Biochemist: The target is the ribosomal silencing factor RsfS from Clostridia.

Target sequence: MESNQNLAEEIGRLIDSKKGDDIVILDLRGISSVADYFVIASGNSDRQVVAIADHVEDELAKHGIYSKYKDGMKTGRWVVIDYHDILVHIFHKEERDYYNLERLWNDAKKIVLTVDSKGSIHYN

Starting nanobody, numbered sequentially along the chain: QVQLVESGGGLVQVGGSLRLSCVVSGSTFPLGEIGWYRQAPGKRREMVADILLPGITYYAGSVKGRFTISRDNAKKTSYLQMNNVKPEDTGVYYCRLADGGQYWGQGTQVTVSS

Structural biologist: All structures and binding effects here are computed estimates, untested by experiment.

Biochemist: Do valine in place of Thr28 and phenylalanine in place of Ile56 improve the starting binder's predicted affinity?

Structural biologist: No, it is poorer. Thr28 in CDR1 only grazes the target's Arg103, while Ile56 in CDR2 rests against its Tyr69 and Val80. The candidate has no reliable pose. A rigid ring may fit badly there, but either mutation could be responsible.

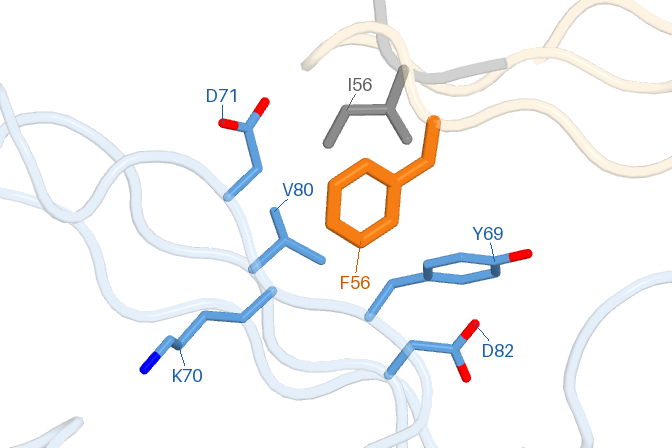
Phenylalanine in place of Ile56 near the target's Tyr69 and Val80, with the old side chain gray, the new orange and target residues blue. These views use one predicted model apiece and draw its polar contacts as dashes; the text follows the consensus of the predictions, so the two can differ.

Biochemist: What does leucine in place of Pro54 do to predicted affinity?

Structural biologist: It reduces it sharply. Pro54 lies against the target's Trp78, and with leucine no dependable binding arrangement emerges. Proline restricts the backbone, so it may shape CDR2 as well as supplying a compact nonpolar contact.

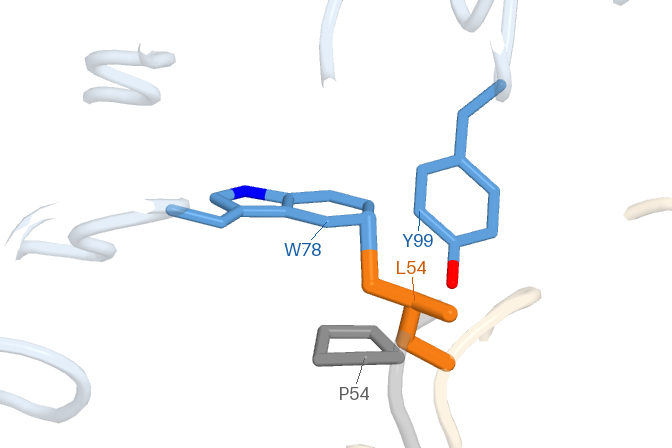
Leucine in place of Pro54, beside the target's Trp78 and Tyr99.

Biochemist: True or false: with lysine in place of Pro30 and threonine in place of Arg96, predicted binding matches the current lead's.

Structural biologist: False; it is far worse, with an uncertain pose. Pro30 skims the target's Tyr98 and Arg103, and Arg96 in CDR3 its Ile31 and Trp105. Such faint contacts don't explain the drop.

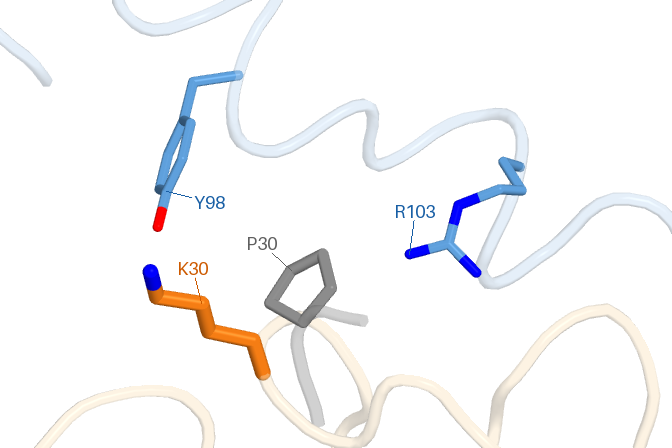
Lysine in place of Pro30, overlaid on the lead's pose near the target's Tyr98 and Arg103.

Biochemist: Does tryptophan in place of Tyr58 give better predicted affinity?

Structural biologist: No, poorer. Tyr58 in CDR2 touches the target's Val34 and Leu87 and hydrogen-bonds to its Asp82. Tryptophan is larger and lacks the hydroxyl, so it probably cannot do both jobs, though its placement is unresolved.

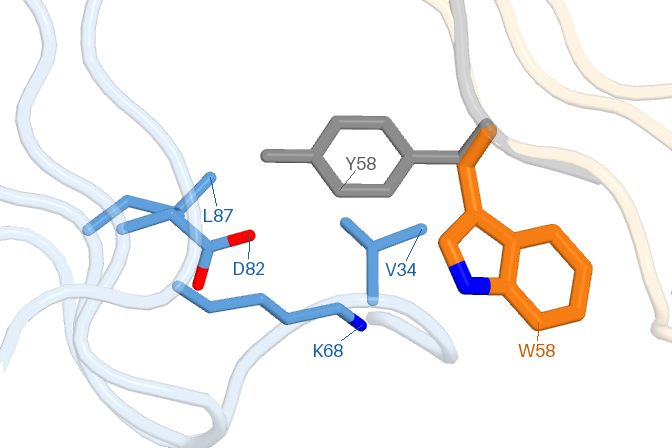
Tryptophan in place of Tyr58, overlaid on the lead's pose near the target's Val34, Asp82 and Leu87.

Biochemist: How is affinity expected to respond to phenylalanine in place of both Leu53 and Gly101?

Structural biologist: It falls steeply. Leu53 nestles among the target's Trp78, Tyr99 and Leu104, while Gly101 in CDR3 brushes its Leu104 and Asp107. No convincing pose remains. Either ring might crowd the interface or distort its loop.

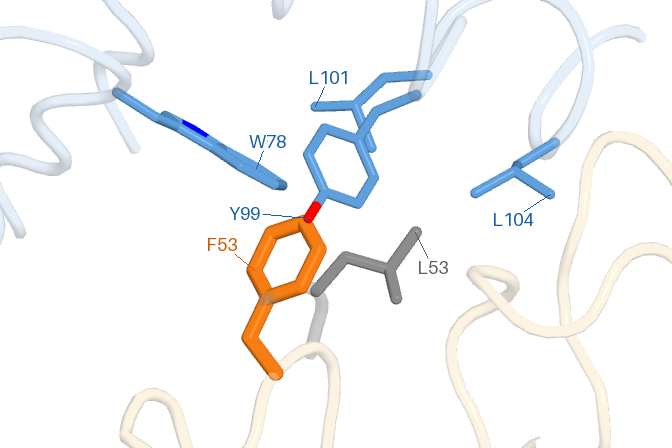
Phenylalanine in place of Leu53, overlaid on the lead's pose near the target's Trp78, Tyr99 and Leu104.

Biochemist: Suppose alanine in place of both Thr28 and Gly101 leaves predicted binding about equal. Is that true?

Structural biologist: No, it is much worse, and the pose is unreliable. Both original residues hardly meet the target. Glycine allows backbone angles that other residues resist, so CDR3 may need it, but this pair doesn't isolate that effect.

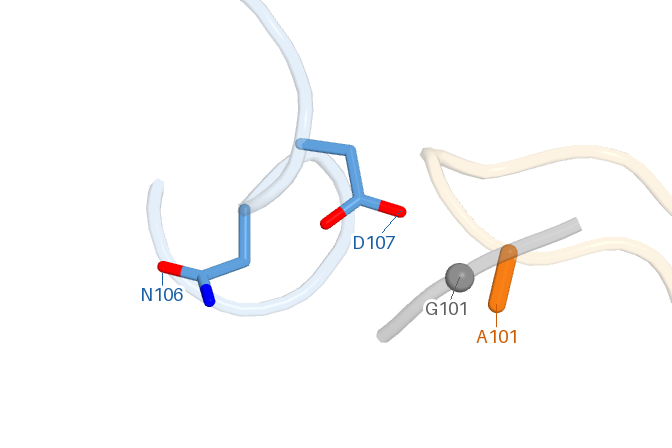
Alanine in place of Gly101, near the target's Asn106 and Asp107.

Biochemist: Do phenylalanine in place of Leu52 and threonine in place of Pro54 improve computed affinity?

Structural biologist: No, it is far poorer. Leu52 in CDR2 only just reaches the target's Val34 and Leu87. A ring could reach farther, but the candidate finds no trustworthy pose. Removing the proline that meets the target's Trp78 could alone account for that.

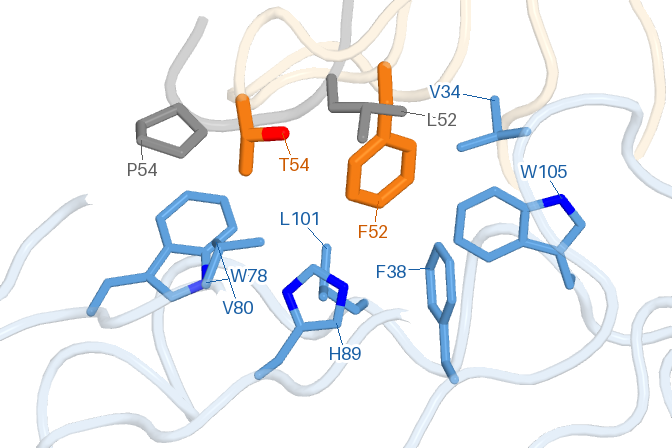
Phenylalanine in place of Leu52 and threonine in place of Pro54, near the target's Val34, Phe38 and Trp78.

Biochemist: What does isoleucine in place of Arg96 do to predicted affinity?

Structural biologist: It lowers it greatly and leaves the pose in doubt. Arg96 makes only glancing contact with the target's Ile31 and Trp105, so the cause is unclear. Its long, charged side chain may support the binder's own loops.

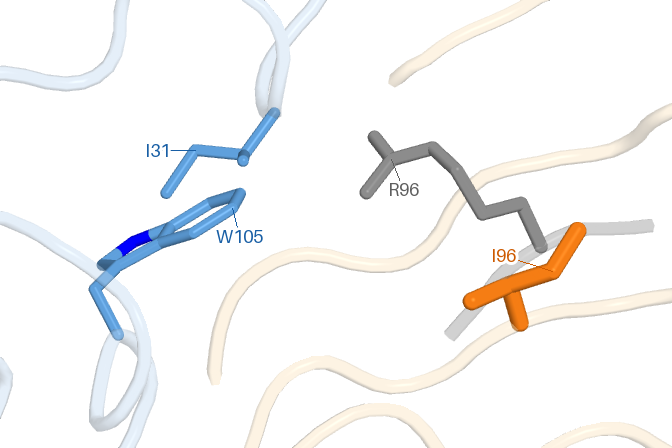
Isoleucine in place of Arg96, beside the target's Ile31 and Trp105.

Biochemist: True or false: serine in place of both Leu53 and Ile56 makes little difference to modeled binding.

Structural biologist: False; it is far weaker, without a settled pose. Together these residues cover the target's Tyr69, Trp78, Val80, Tyr99 and Leu104. Small, polar serines would presumably leave much of that hydrophobic surface exposed.

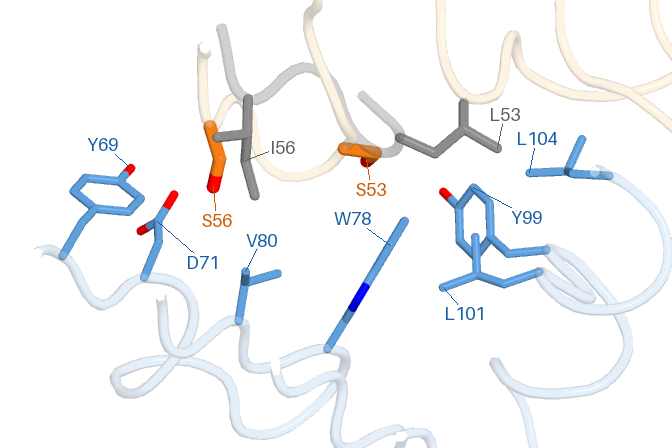
Serine in place of Leu53 and Ile56, facing the target's Tyr69, Trp78, Val80 and Leu104.

Biochemist: Is tyrosine in place of Asp99 predicted to beat the current lead?

Structural biologist: No, affinity is poorer. The binder's Asp99 in CDR3 forms a salt bridge with the target's Arg103 and touches its Leu104. Tyrosine removes the charge and adds bulk that may not fit, but the uncertain pose cannot separate these effects.

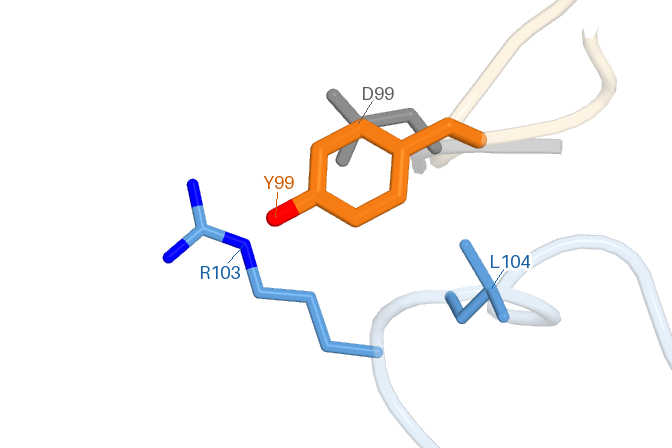
Tyrosine in place of Asp99, near the target's Arg103 and Leu104.

Biochemist: What happens to predicted affinity with arginine in place of Pro30 and glycine in place of Ala98?

Structural biologist: It drops a long way, and no clear pose emerges. Arginine could be repelled by the target's Arg103, which Pro30 grazes, while glycine removes the methyl group that the binder's Ala98 sets against the target's Trp105. Either could matter.

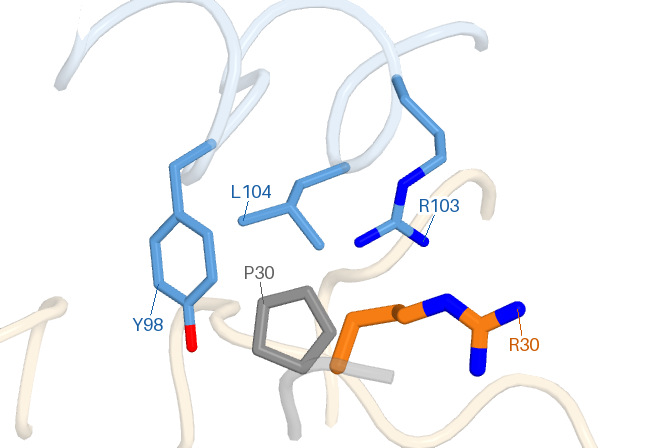
Arginine in place of Pro30, overlaid on the lead's pose near the target's Tyr98, Arg103 and Leu104.

Biochemist: True or false: isoleucine in place of Leu52 with tryptophan in place of Pro54 gives about equal predicted binding.

Structural biologist: False; it is far worse, with no dependable pose. Isoleucine reshapes a side chain that scarcely reaches the target's Val34 and Leu87, and tryptophan replaces the small ring against its Trp78. Every candidate lacking Pro54 has fared badly, making that mutation the likelier cause.

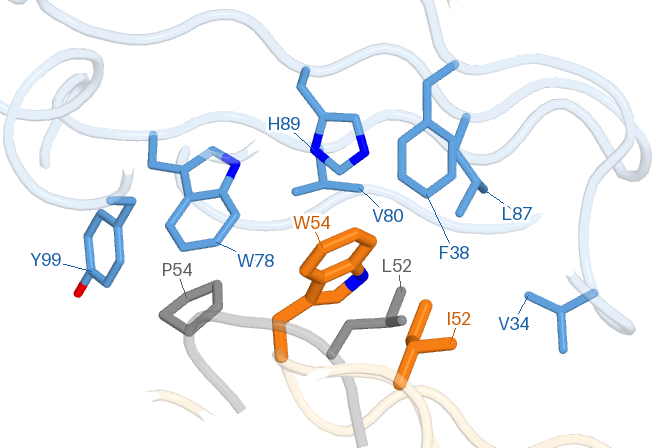
Isoleucine in place of Leu52 and tryptophan in place of Pro54, near the target's Val34, Trp78 and Leu87.

Biochemist: Does isoleucine in place of Leu52, on its own, give better predicted affinity?

Structural biologist: Yes, far better, and it becomes the current lead. Where leucine made marginal contact, isoleucine packs against the target's Val34, Phe38, Leu87 and Trp105. Branching closer to the backbone apparently suits this hydrophobic patch, a benefit masked by tryptophan at 54.

Other contacts shift too. The binder's Pro54 now reaches the target's Val80, and the binder's Glu33 trades packing on Trp105 for contact with Ser32 and a hydrogen bond to the backbone of Ser33. The binder's Met47 and Ala98 lose some packing.

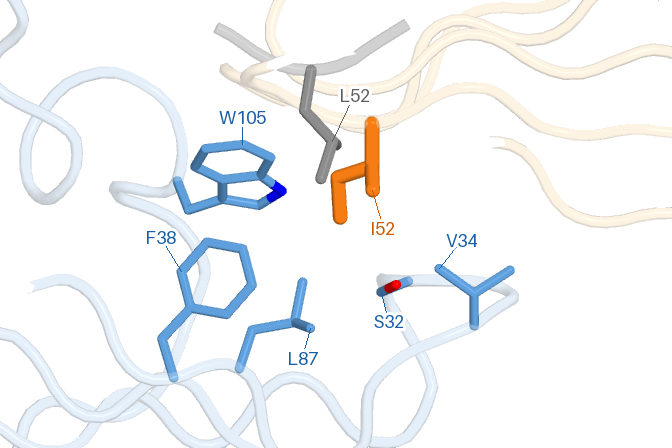
Isoleucine in place of Leu52, among the target's Val34, Phe38, Leu87 and Trp105.

Biochemist: With Ile52 carried forward, what does isoleucine in place of Thr28 do to predicted affinity?

Structural biologist: It reduces it. Threonine brushes the target's Arg103 and Leu104, whereas isoleucine makes no consistent contact. The binder also loses Leu53's packing against the target's Trp78 and Ala98's backbone hydrogen bond to its Trp105, suggesting an indirect shift in how the loops sit.

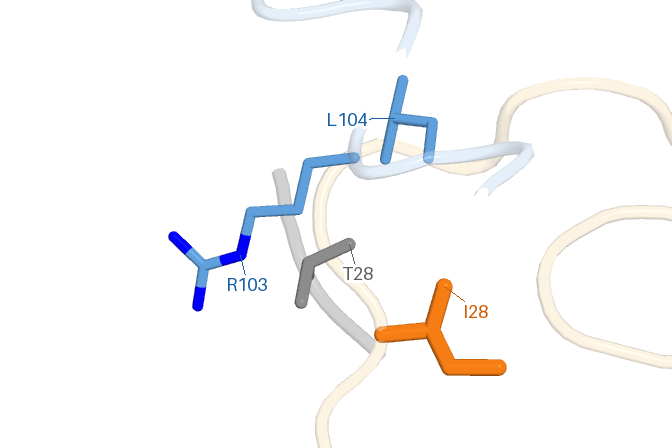
Isoleucine in place of Thr28, near the target's Arg103 and Leu104.

Biochemist: True or false: with leucine in place of Ile56 and aspartate in place of Tyr58, modeled binding equals the current lead's.

Structural biologist: False; it is much worse, and the pose is unresolved. Ile56 here contacts the target's Tyr69, Val80 and Leu87, and leucine keeps that nonpolar character. Aspartate is more suspect, putting a negative charge where tyrosine hydrogen-bonds to the target's negative Asp82.

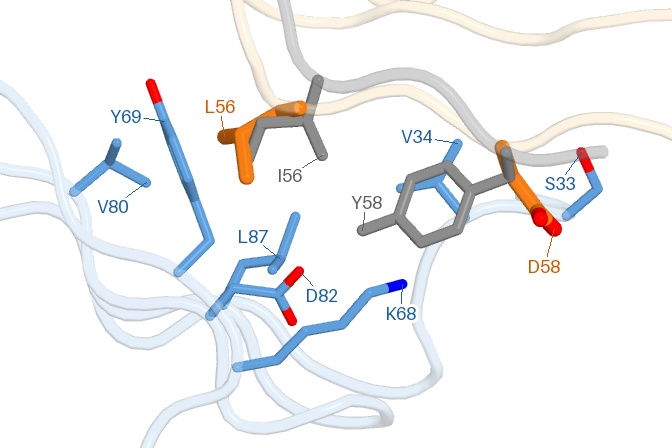
Leucine in place of Ile56 and aspartate in place of Tyr58, near the target's Tyr69, Val80 and Asp82.

Biochemist: Does phenylalanine in place of Tyr58 improve predicted affinity?

Structural biologist: No, it is far poorer, with no secure pose. The ring that meets the target's Val34 is retained and only the hydroxyl goes. That points to the hydrogen bond with its Asp82, consistent with the tryptophan and aspartate results.

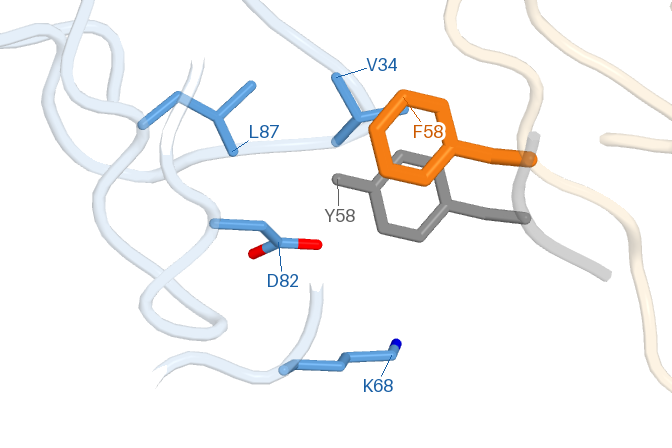
Phenylalanine in place of Tyr58, near the target's Val34 and Asp82.

Biochemist: What does isoleucine in place of Ala98 do to computed affinity?

Structural biologist: It raises it, making this the current lead. Alanine offers a backbone hydrogen bond to the target's Trp105; isoleucine instead packs against both Trp105 and Ile31, probably burying more nonpolar surface. The binder's Glu33 regains its packing on Trp105, and both it and Asp50 gain hydrogen bonds to the target's Ser33. The binder's Arg96 loses its bond to that serine, and Asp99 its contact with Trp105.

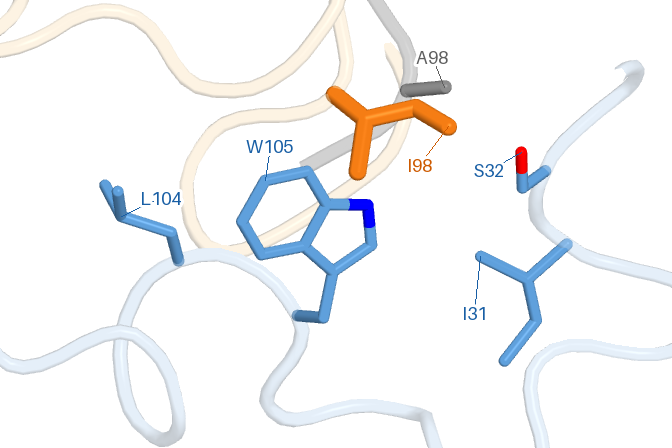
Isoleucine in place of Ala98, beside the target's Ile31 and Trp105.

Biochemist: True or false: adding leucine in place of Ile56 and glycine in place of Asp99 leaves predicted binding about equal.

Structural biologist: False; it is better, and both mutations stay. Leucine keeps the contacts with the target's Tyr69 and Val80 and exchanges Leu87 for Asp82. The binder's Asp99 by now only grazes the target's Arg103 and Leu104, so glycine, which still skims Leu104, sacrifices no salt bridge.

Elsewhere, the binder's Pro30 gains packing on Leu104, Glu33 a hydrogen bond to Trp105, and Gly101 a backbone hydrogen bond to Asn106. Glycine may let CDR3 settle, but neither mutation can be credited alone.

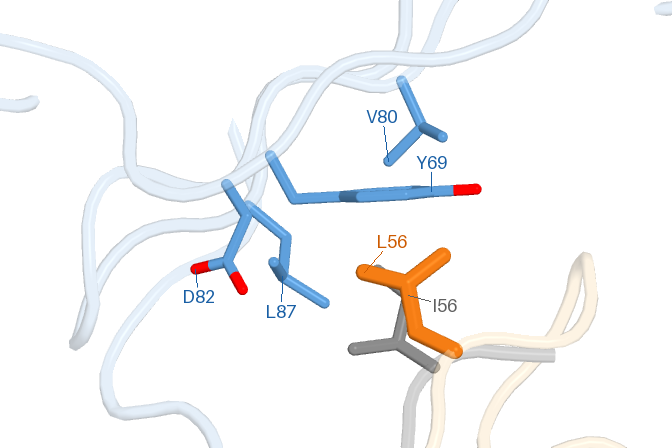
Leucine in place of Ile56, near the target's Tyr69, Val80, Asp82 and Leu87.

Biochemist: Which design is best overall?

Structural biologist: That last candidate, carrying Ile52, Leu56, Ile98 and Gly99. It has a confidently modeled interface and is predicted to bind far better than the starting nanobody.

Final sequence: QVQLVESGGGLVQVGGSLRLSCVVSGSTFPLGEIGWYRQAPGKRREMVADIILPGLTYYAGSVKGRFTISRDNAKKTSYLQMNNVKPEDTGVYYCRLIGGGQYWGQGTQVTVSS

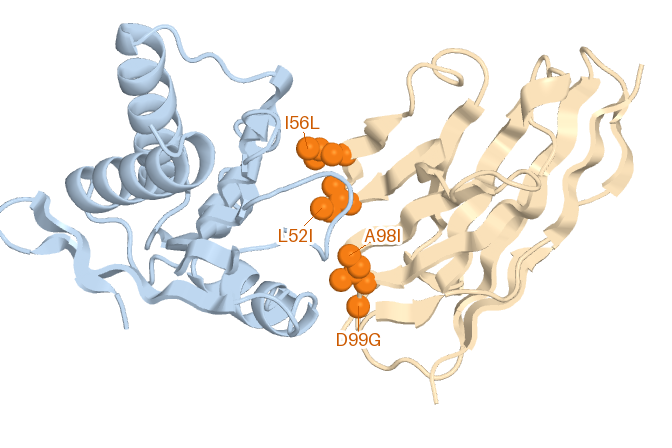
The final complex, with the target pale blue, the binder pale orange and side chains that differ from the start as orange spheres.

Biochemist: So what does this target want from a binder?

Structural biologist: The predictions favor well-fitted aliphatic side chains on its hydrophobic surface: Ile52 against the target's Val34, Phe38, Leu87 and Trp105, Ile98 against its Ile31 and Trp105, Leu53 and Pro54 on its Trp78, and leucine or isoleucine at 56 on its Tyr69 and Val80.

They also favor specific polar partners: Tyr58's hydroxyl for the target's Asp82, the binder's Glu33, Tyr37 and Asp50 around the target's Ser33, and Arg96 for the backbone of its Ile31. A glycine-rich CDR3 hydrogen-bonds through its backbone to the target's Leu104 and Asn106, without needing a salt bridge at position 99.

They argue against replacing the binder's Pro54, Tyr58 or Arg96, or putting isoleucine at 28 or tyrosine at 99. Added aromatic rings, serines on the hydrophobic patch, positive charges at 30 and side chains at 101 also look unfavorable, though much of that evidence comes from paired mutations.